# Mutating a nanobody against a putative pyridoxamine 5'-phosphate oxidase domain

The target was a putative pyridoxamine 5'-phosphate oxidase domain-containing protein from Actinomycetota, and the sequence used may be just one domain of it. The site consisted mainly of beta strands, together with helical residues and a short loop.

Target sequence: MGIAPLSIPVEPHDIGQQLHDRPFSYLITVCDGRSHVVALVPEVDGAVLRFVSTGKTSRRDVEANPFVTVVWPPSETSEYSLIADGRATVNGEGLSIVVGRAVLHRPA

The binder was a 116-residue nanobody with three binding loops, CDR1 to CDR3.

Starting sequence: QVQLQESGGGLVQAGGSLRLSCAASGNISSDDDVGWYRQAPGKEREFVAGIFFGITLYADSVKGRFTISRDNAKNTVYLQMNSLKPEDTAVYYCAAYPFTTPYGYWGQGTQVTVSS

This is the structural model for those sequences.
């Protein structure tokens, strides 16, 4: 009898396939050892996430530290969260993020 | 240590083209992220184009007109700018983020001026 894996890799270009039941994400940015977390919904195109508008703190954090994490919480059909790590840049009033690594992760 | 030097800027008529080069010294691998940013007088620096995790990304204002590329053998990043407009006038900066460090390296910039 097997146990479902704690983590399942997801190819960054396939993130959109995981999102049909996930209505929002948390965007996590970091500056000077302090994290900032906001609930937002990105546009997704392959491995690229676009937050068309964000608050000033998220943009300021990204200018100082471009590495970000985006988490989509569990859905009605999956106990797994989707976690994407990527590099962001400020683009207009928001951020563009290229995902470098993504995983599905469930509570132990 | 990485040092970056941009070249290829200058004065050009609207509708014209320029090709910027960014020569890197030091250890930049094909996995390192690179990009072009610009700053116009009185404005904040803005993203233009980048190659992040091997994927090209463009600001909306330049899509279809600008192309970023890199030649890893020459340790050089390029920005081909076509159909230039006066609003493209700015100092253009090359940036690189080696995978081994959380911070980036920036060049000194090259001036691009697009006249009507």
């Amino acid at each position: 009898m097997g146990i479902a894996p704690l983590s399942i890799p997801v190819e960054p270009h396939d993130i959109g396939q995981q999102l049909h039941d996930r209505p929002f994400s948390y965007l996590i940015t970091v500056c000077d050892g302090r994290s900032h977390v906001v609930a937002l919904v990105p546009e997704v195109d392959g491995a690229v996430l676009r937050f068309v508008s964000t608050g000033k703190t998220s943009r300021r954090d990204v200018e100082a530290n471009p590495f970000v994490t985006v988490v989509w919480p569990p859905s009605e059909t999956s106990e797994y969260s989707l976690i994407a790590d990527g590099r962001a840049t400020v683009n207009g009033e928001g951020l563009s993020i290229v995902v470098g690594r993504a995983v599905l992760h469930r509570p132990a | 240590q990485v040092q970056l030097q941009e070249s290829g800027g200058g004065l050009v008529q609207a509708g014209g083209s320029l090709r910027l080069s960014c020569a890197a010294s030091g250890n930049i691998s094909s996995d390192d992220d690179v990009g072009w940013y610009r700053q116009a007088p009185g404005k904040e620096r803005e993203f233009v184009a980048g190659i992040f995790f091997g994927i090209t990304l463009y600001a909306d204002s330049v899509k279809g007109r600008f192309t970023i590329s890199r030649d890893n053998a020459k340790n050089t990043v390029y920005l081909q700018m076509n159909s230039l407009k006066p609003e493209d006038t700015a100092v253009y900066y090359c940036a690189a983020y080696p995978f081994t460090t959380p911070y980036g390296y920036w060049g000194q910039g090259t001036q691009v001026t697009v006249s009507s």

All structures and binding outcomes here were computed, and none was measured in an experiment. Residues are numbered sequentially along each chain, without an antibody numbering scheme. Every mutation was in the binder, and each design was built on and compared with the current lead, the best design up to that point.

## CDR2 and its neighbouring loops

The starting sequence was the first lead. It could not be placed reliably on the target, so it offered no dependable contacts to reason from.

The first design put glutamate in place of Leu57 in CDR2, and predicted binding was weaker than the lead's. The mutation exchanged a hydrophobic side chain for an acidic one, but the binder's position remained uncertain, leaving the loss unexplained.

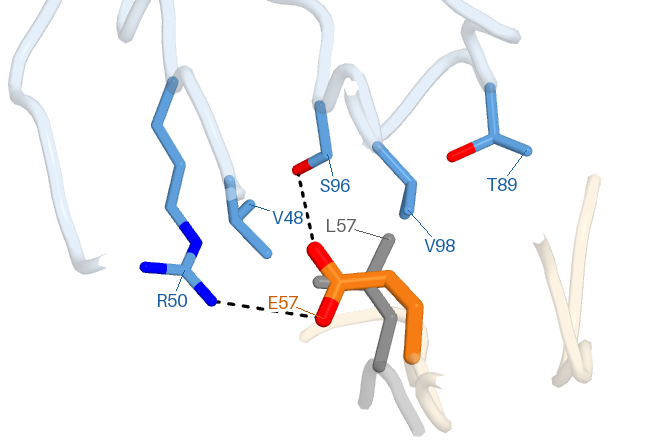
Glutamate in place of Leu57, with the old side chain gray, the new one orange and the target's Val48, Arg50, Thr89, Ser96 and Val98 blue. Dashes in these pictures mark polar contacts in a single prediction; only those that persist from model to model count as bonds in the text.

The next design had arginine in place of Phe52, tyrosine in place of Phe53 and isoleucine in place of Leu57. Its modelled affinity was lower than the lead's. CDR2 had gained a positive charge and a hydroxyl, but without a credible docking arrangement no single mutation could be blamed.

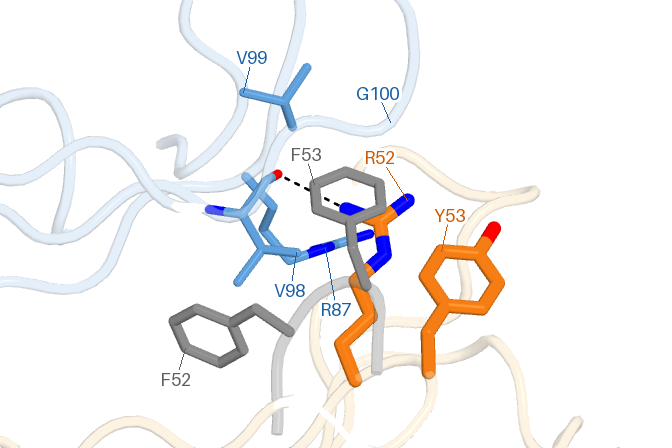
Arginine in place of Phe52 and tyrosine in place of Phe53, overlaid on the earlier binder, with the target's Arg87, Val98, Val99 and Gly100.

With phenylalanine in place of Tyr97 in CDR3, predicted binding was impaired. This removed only a hydroxyl group, and neither ring had a trustworthy target partner to account for the difference.

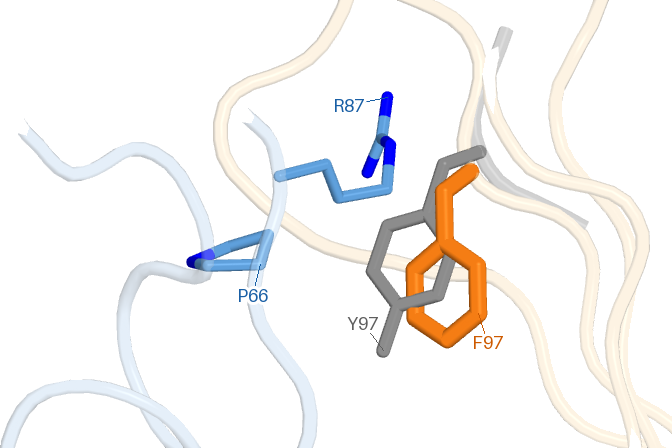
Phenylalanine in place of Tyr97, with the target's Pro66 and Arg87.

Were the binder to take glutamine in place of Asp33 and leucine in place of Ala59, the expected result would be a loss of binding. The pair removed a negative charge from CDR1 and added hydrophobic bulk to CDR2, without settling where the nanobody sat.

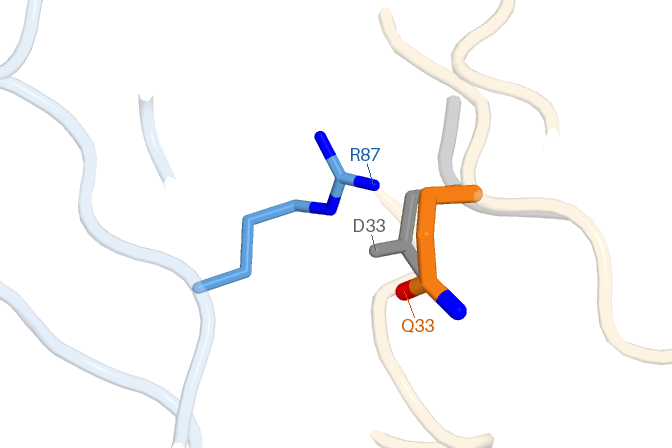
Glutamine in place of Asp33, with the target's Arg87.

Tyrosine in place of Ile55, together with tryptophan in place of Tyr97, gave weaker predicted binding. Larger rings in CDR2 and CDR3 offered more surface to bury, yet no well-defined interface appeared.

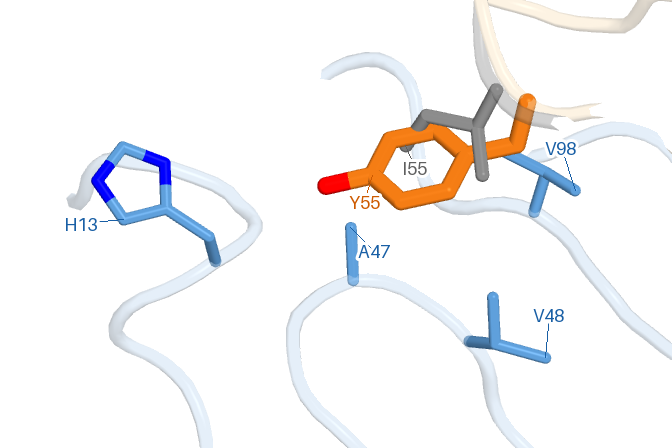
Tyrosine in place of Ile55, with the target's His13, Ala47, Val48 and Val98.

Another design combined leucine in place of Phe53, lysine in place of Leu57 and aspartate in place of Pro102. Its computed affinity was lower. It added a charge to each of CDR2 and CDR3 and removed a proline's backbone restraint, but its placement was too doubtful to show which mattered.

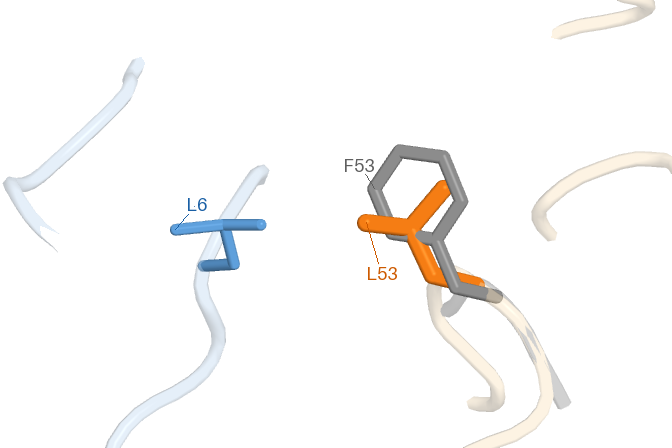
Leucine in place of Phe53, overlaid on the earlier binder, with the target's Leu6.

Under tyrosine in place of Leu57, modelled binding was impaired. Like glutamate at this position, the aromatic ring on its own left the binder without a dependable orientation.

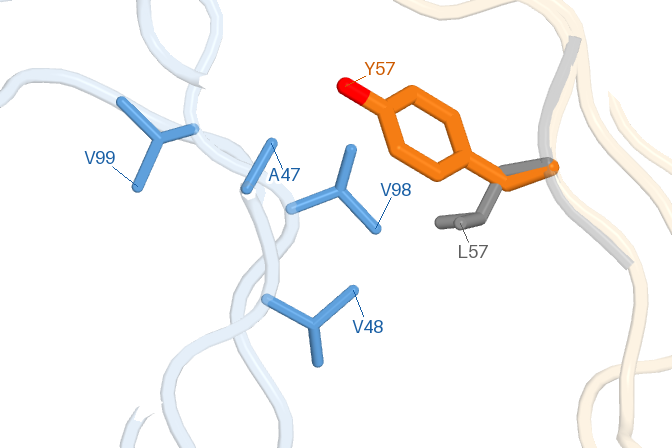
Tyrosine in place of Leu57, overlaid on the earlier binder, with the target's Ala47, Val48, Val98 and Val99.

Proline in place of Phe52 was predicted to bring a loss of binding. It removed a ring and a backbone hydrogen-bond donor from CDR2, though there were no reliable contacts against which to judge either. The starting sequence remained the lead.

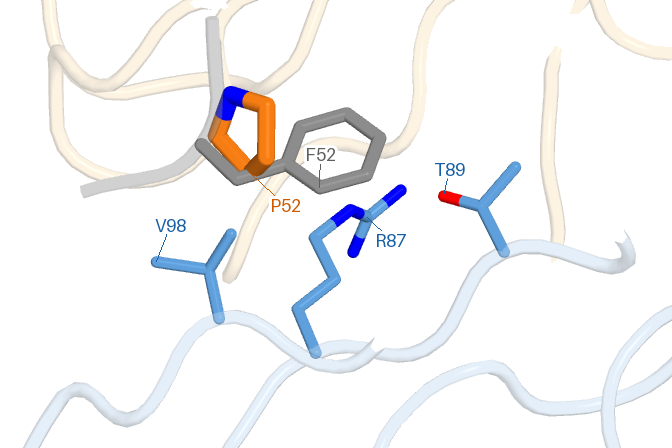
Proline in place of Phe52, with the target's Arg87, Thr89 and Val98.

## CDR2 and CDR3 together

The next design joined glutamate in place of Leu57, phenylalanine in place of Tyr97 and leucine in place of Phe99. Predicted binding was far stronger, and all three mutations were carried forward in a new lead.

The nanobody now had a defined position. Its Glu57 lay against the target's Val98, presumably through the nonpolar stem of the acidic side chain. Its Phe97 rested on the target's Pro66, a good partner for an aromatic ring, and made a backbone hydrogen bond to the target's Arg87. Its Leu99 only grazed that arginine.

The mutations at 57 and 97 had each been unfavorable alone. That might point to position 99, but the leucine was never tried by itself, so the gain could be assigned only to the combination.

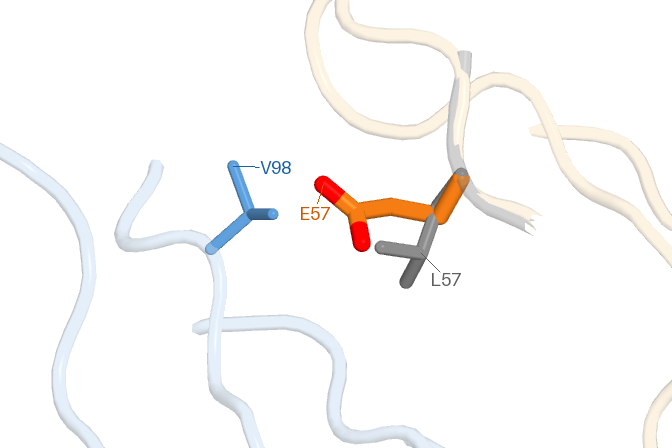
Glutamate in place of Leu57, overlaid on the earlier binder, with the target's Val98.

With asparagine in place of Phe53 and phenylalanine in place of Thr100, modelled affinity was higher, and this design became the lead.

The binder's Phe53 had spread across the target's Gly86, Arg87, Val98, Val99 and Gly100. Asparagine traded that packing for a hydrogen bond to the backbone of the target's Val99, the kind of partner an amide suits. In CDR3, Thr100 had made no lasting contact, whereas the new ring lay against the target's Arg101, whose flat guanidinium group can pair well with aromatics.

The contacts with the target's Arg87 also changed. The binder's Phe97 now packed against it instead of hydrogen bonding, while the binder's Pro98 and Thr101 gained backbone hydrogen bonds to it. Either mutation, or both, could have produced the improvement.

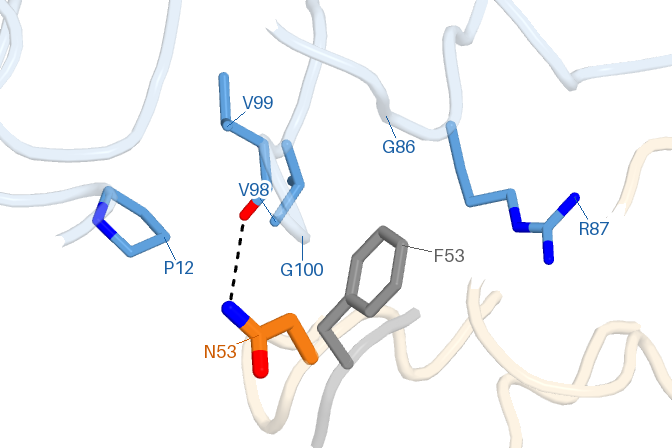
Asparagine in place of Phe53, with the target's Pro12, Gly86, Arg87, Val98, Val99 and Gly100.

## Around binder position 52

Under tryptophan in place of Phe52, tyrosine in place of Asn53 and serine in place of Thr101, predicted binding was severely impaired. In the lead, Phe52 had nestled against the target's Arg87, Thr89 and Val98, while the other two residues supplied the hydrogen bonds just described. The variant could no longer be docked with confidence.

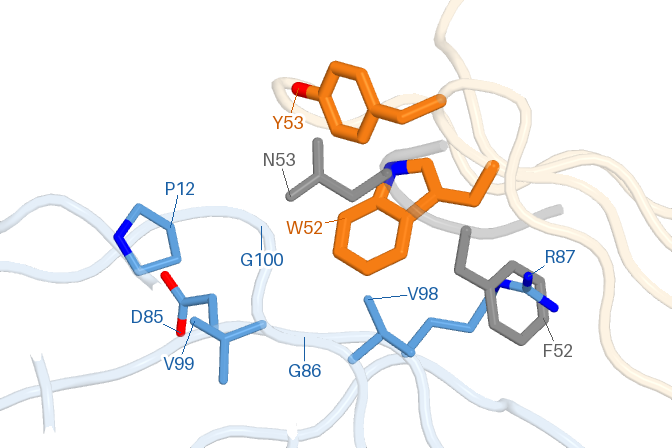
Tryptophan in place of Phe52 and tyrosine in place of Asn53, with target residues including Arg87, Val98, Val99 and Gly100.

Were the lead to take only tryptophan in place of Phe52 and tyrosine in place of Asn53, the expected result would be a large loss of binding. The binder kept Thr101 and still lost its defined position, so the serine was not needed for the drop.

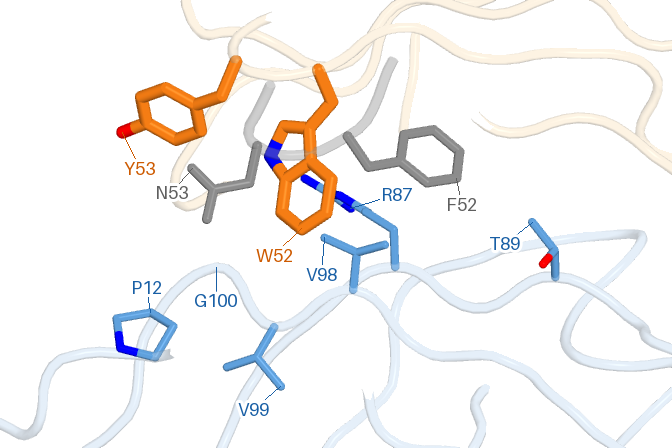
Tryptophan in place of Phe52 and tyrosine in place of Asn53, overlaid on the lead, with the target's Pro12, Arg87, Thr89, Val98, Val99 and Gly100.

Tryptophan in place of Phe52, by itself, gave far weaker predicted binding. This one mutation was enough to leave the interface unresolved. The space among the target's Arg87, Thr89 and Val98 probably fitted a phenyl ring closely and could not accommodate the wider indole.

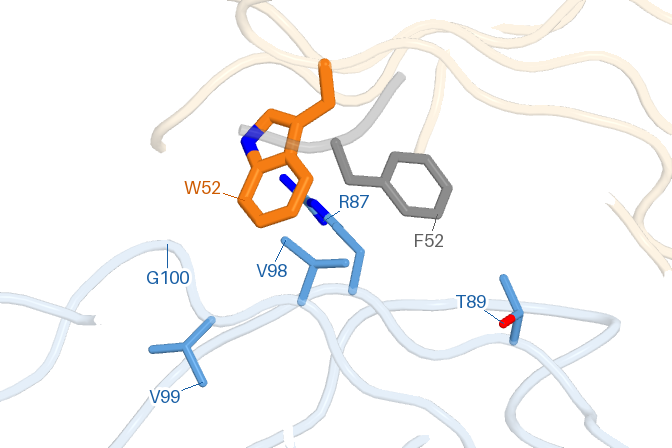
Tryptophan in place of Phe52, overlaid on the lead, with the target's Arg87, Thr89, Val98, Val99 and Gly100.

Pairing tryptophan in place of Phe52 with serine in place of Thr101 yielded a much lower computed affinity. The smaller CDR3 side chain did not restore a reliable placement. Because serine here and tyrosine at 53 were never separated from this tryptophan, their own effects stayed unknown, and the lead was unchanged.

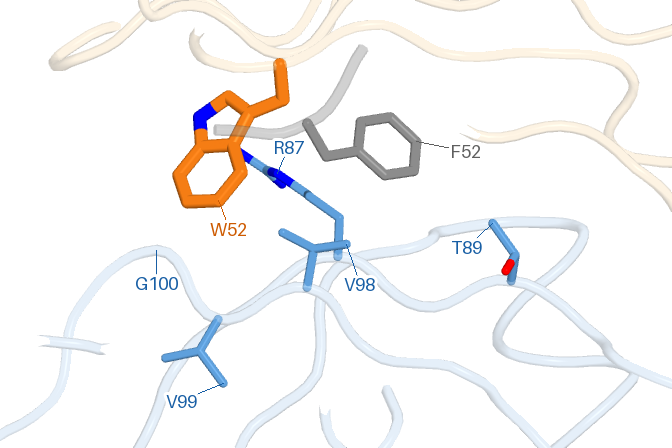
Tryptophan in place of Phe52, from the design also carrying Ser101, overlaid on the lead with the target's Arg87, Thr89, Val98, Val99 and Gly100.

## The middle of CDR3 and the CDR2 contacts

With proline in place of Leu99, predicted binding was improved, and the mutation was kept in a new lead. Both side chains merely brushed the target's Arg87, so their contacts did not explain the gain. Proline restricts the backbone, and next to the binder's Pro98 it may have helped hold CDR3 in a suitable shape.

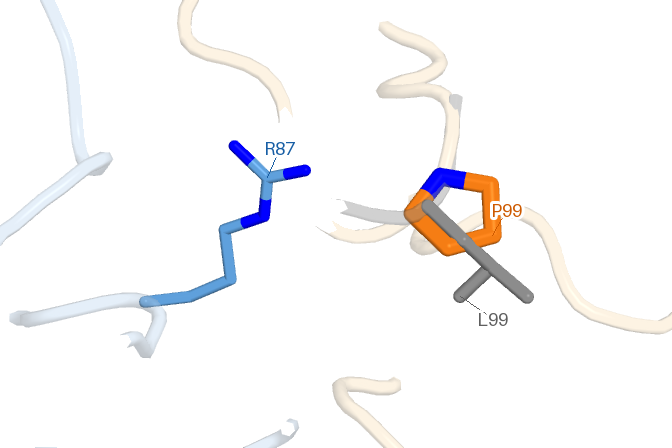
Proline in place of Leu99, with the target's Arg87.

Were this lead to take tryptophan in place of Phe52, the expected result would be a large loss of binding. Phe52 had kept the same three target partners, and replacing it again left the binder's position uncertain. The CDR3 proline had apparently made the site no more tolerant of the larger ring.

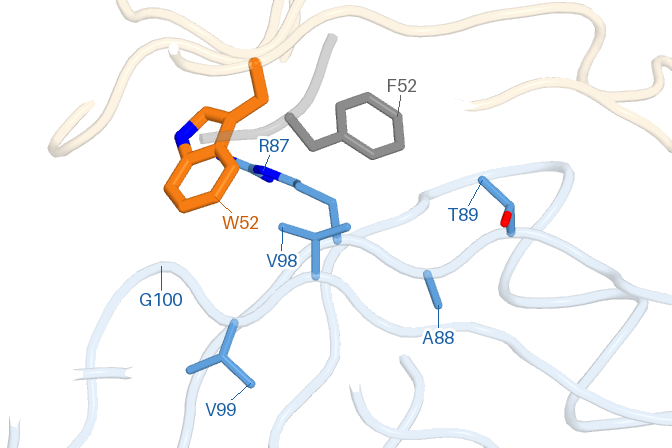
Tryptophan in place of Phe52, overlaid on the Pro99 lead, with the target's Arg87, Ala88, Thr89, Val98, Val99 and Gly100.

Lysine in place of Phe100 gave far weaker predicted binding. The ring had covered the target's Gly100 and Arg101, and the variant had no convincing docking arrangement. An earlier lead had docked with threonine here, so losing the ring was probably only part of the cost. A positive charge beside the target's arginine may have added repulsion.

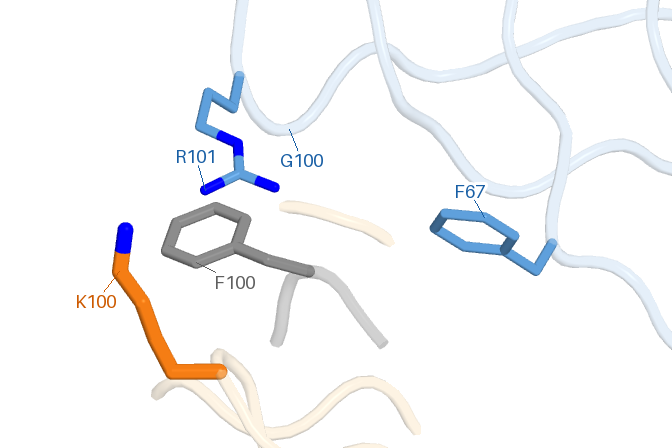
Lysine in place of Phe100, overlaid on the lead, with the target's Phe67, Gly100 and Arg101.

With leucine in place of Ile55 and asparagine in place of Phe100, modelled affinity was much lower. The binder's Ile55 had leaned on the target's Val98, and its Phe100 on the target's Gly100 and Arg101, but neither replacement held a stable contact. The nanobody shifted, and its Phe52 lost touch with the target's Thr89. Reduced packing in both loops was a plausible cause, although the two mutations could not be told apart.

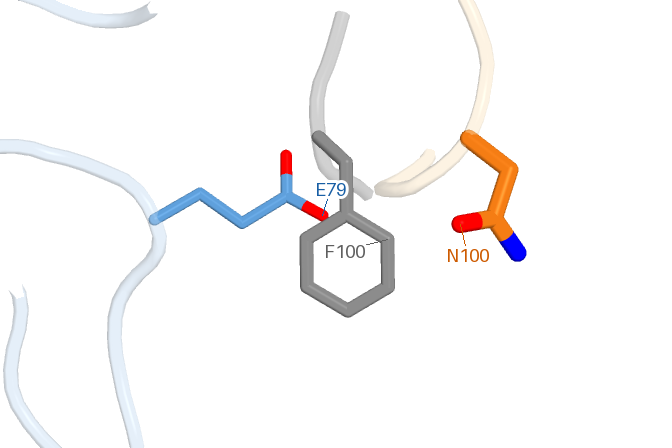
Asparagine in place of Phe100, overlaid on the earlier binder, with the target's Glu79.

## The interface as a whole

The best design was the lead carrying Asn53, Glu57, Phe97, Pro99 and Phe100. It was predicted to bind far better than the starting nanobody, with moderate confidence in the modelled interface.

Final sequence: QVQLQESGGGLVQAGGSLRLSCAASGNISSDDDVGWYRQAPGKEREFVAGIFNGITEYADSVKGRFTISRDNAKNTVYLQMNSLKPEDTAVYYCAAFPPFTPYGYWGQGTQVTVSS

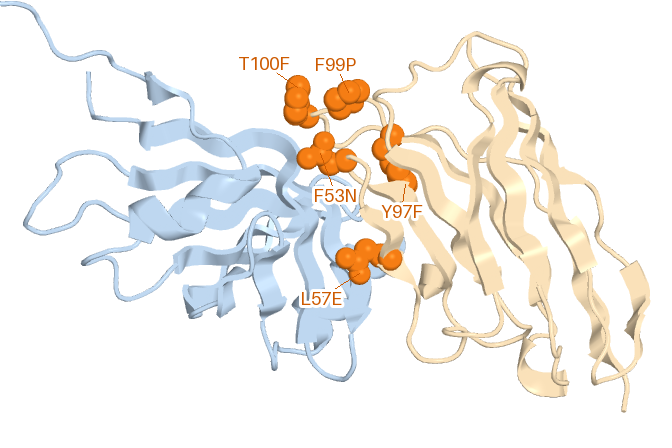
The final complex, with the target pale blue, the binder pale orange and the side chains that differ from the start as orange spheres.

The predictions favored a binder that surrounded the target's Arg87. The binder's Asp33 formed a salt bridge with it, Phe52 and Phe97 packed against it, and Pro98 and Thr101 made backbone hydrogen bonds to it. Nearby, the target's Val98 was covered by the binder's Phe52, Ile55 and Glu57, and a small amide at binder position 53 reached the backbone of the target's Val99.

In CDR3, the predictions favored phenylalanine at 97 against the target's Pro66, proline at 99, and phenylalanine at 100 against the target's Gly100 and Arg101. The binder's Pro102 rested on the target's Phe67 and made a backbone hydrogen bond to the target's Asn65.

The framework also took part, although these residues were never varied. Its Glu44 formed a salt bridge with the target's Arg60, and its Arg45 hydrogen bonded to the backbone of the target's Ala64. Its Phe47 lay against the target's Thr89 and made a backbone hydrogen bond to the target's Glu63.

The changes to avoid, as predicted, were tryptophan at binder position 52, lysine at 100, and leucine at 55 combined with asparagine at 100. Overall, the predictions favored phenylalanine-sized rings beside the target's arginines, an acidic partner for its Arg87, and nonpolar surface against its Val98.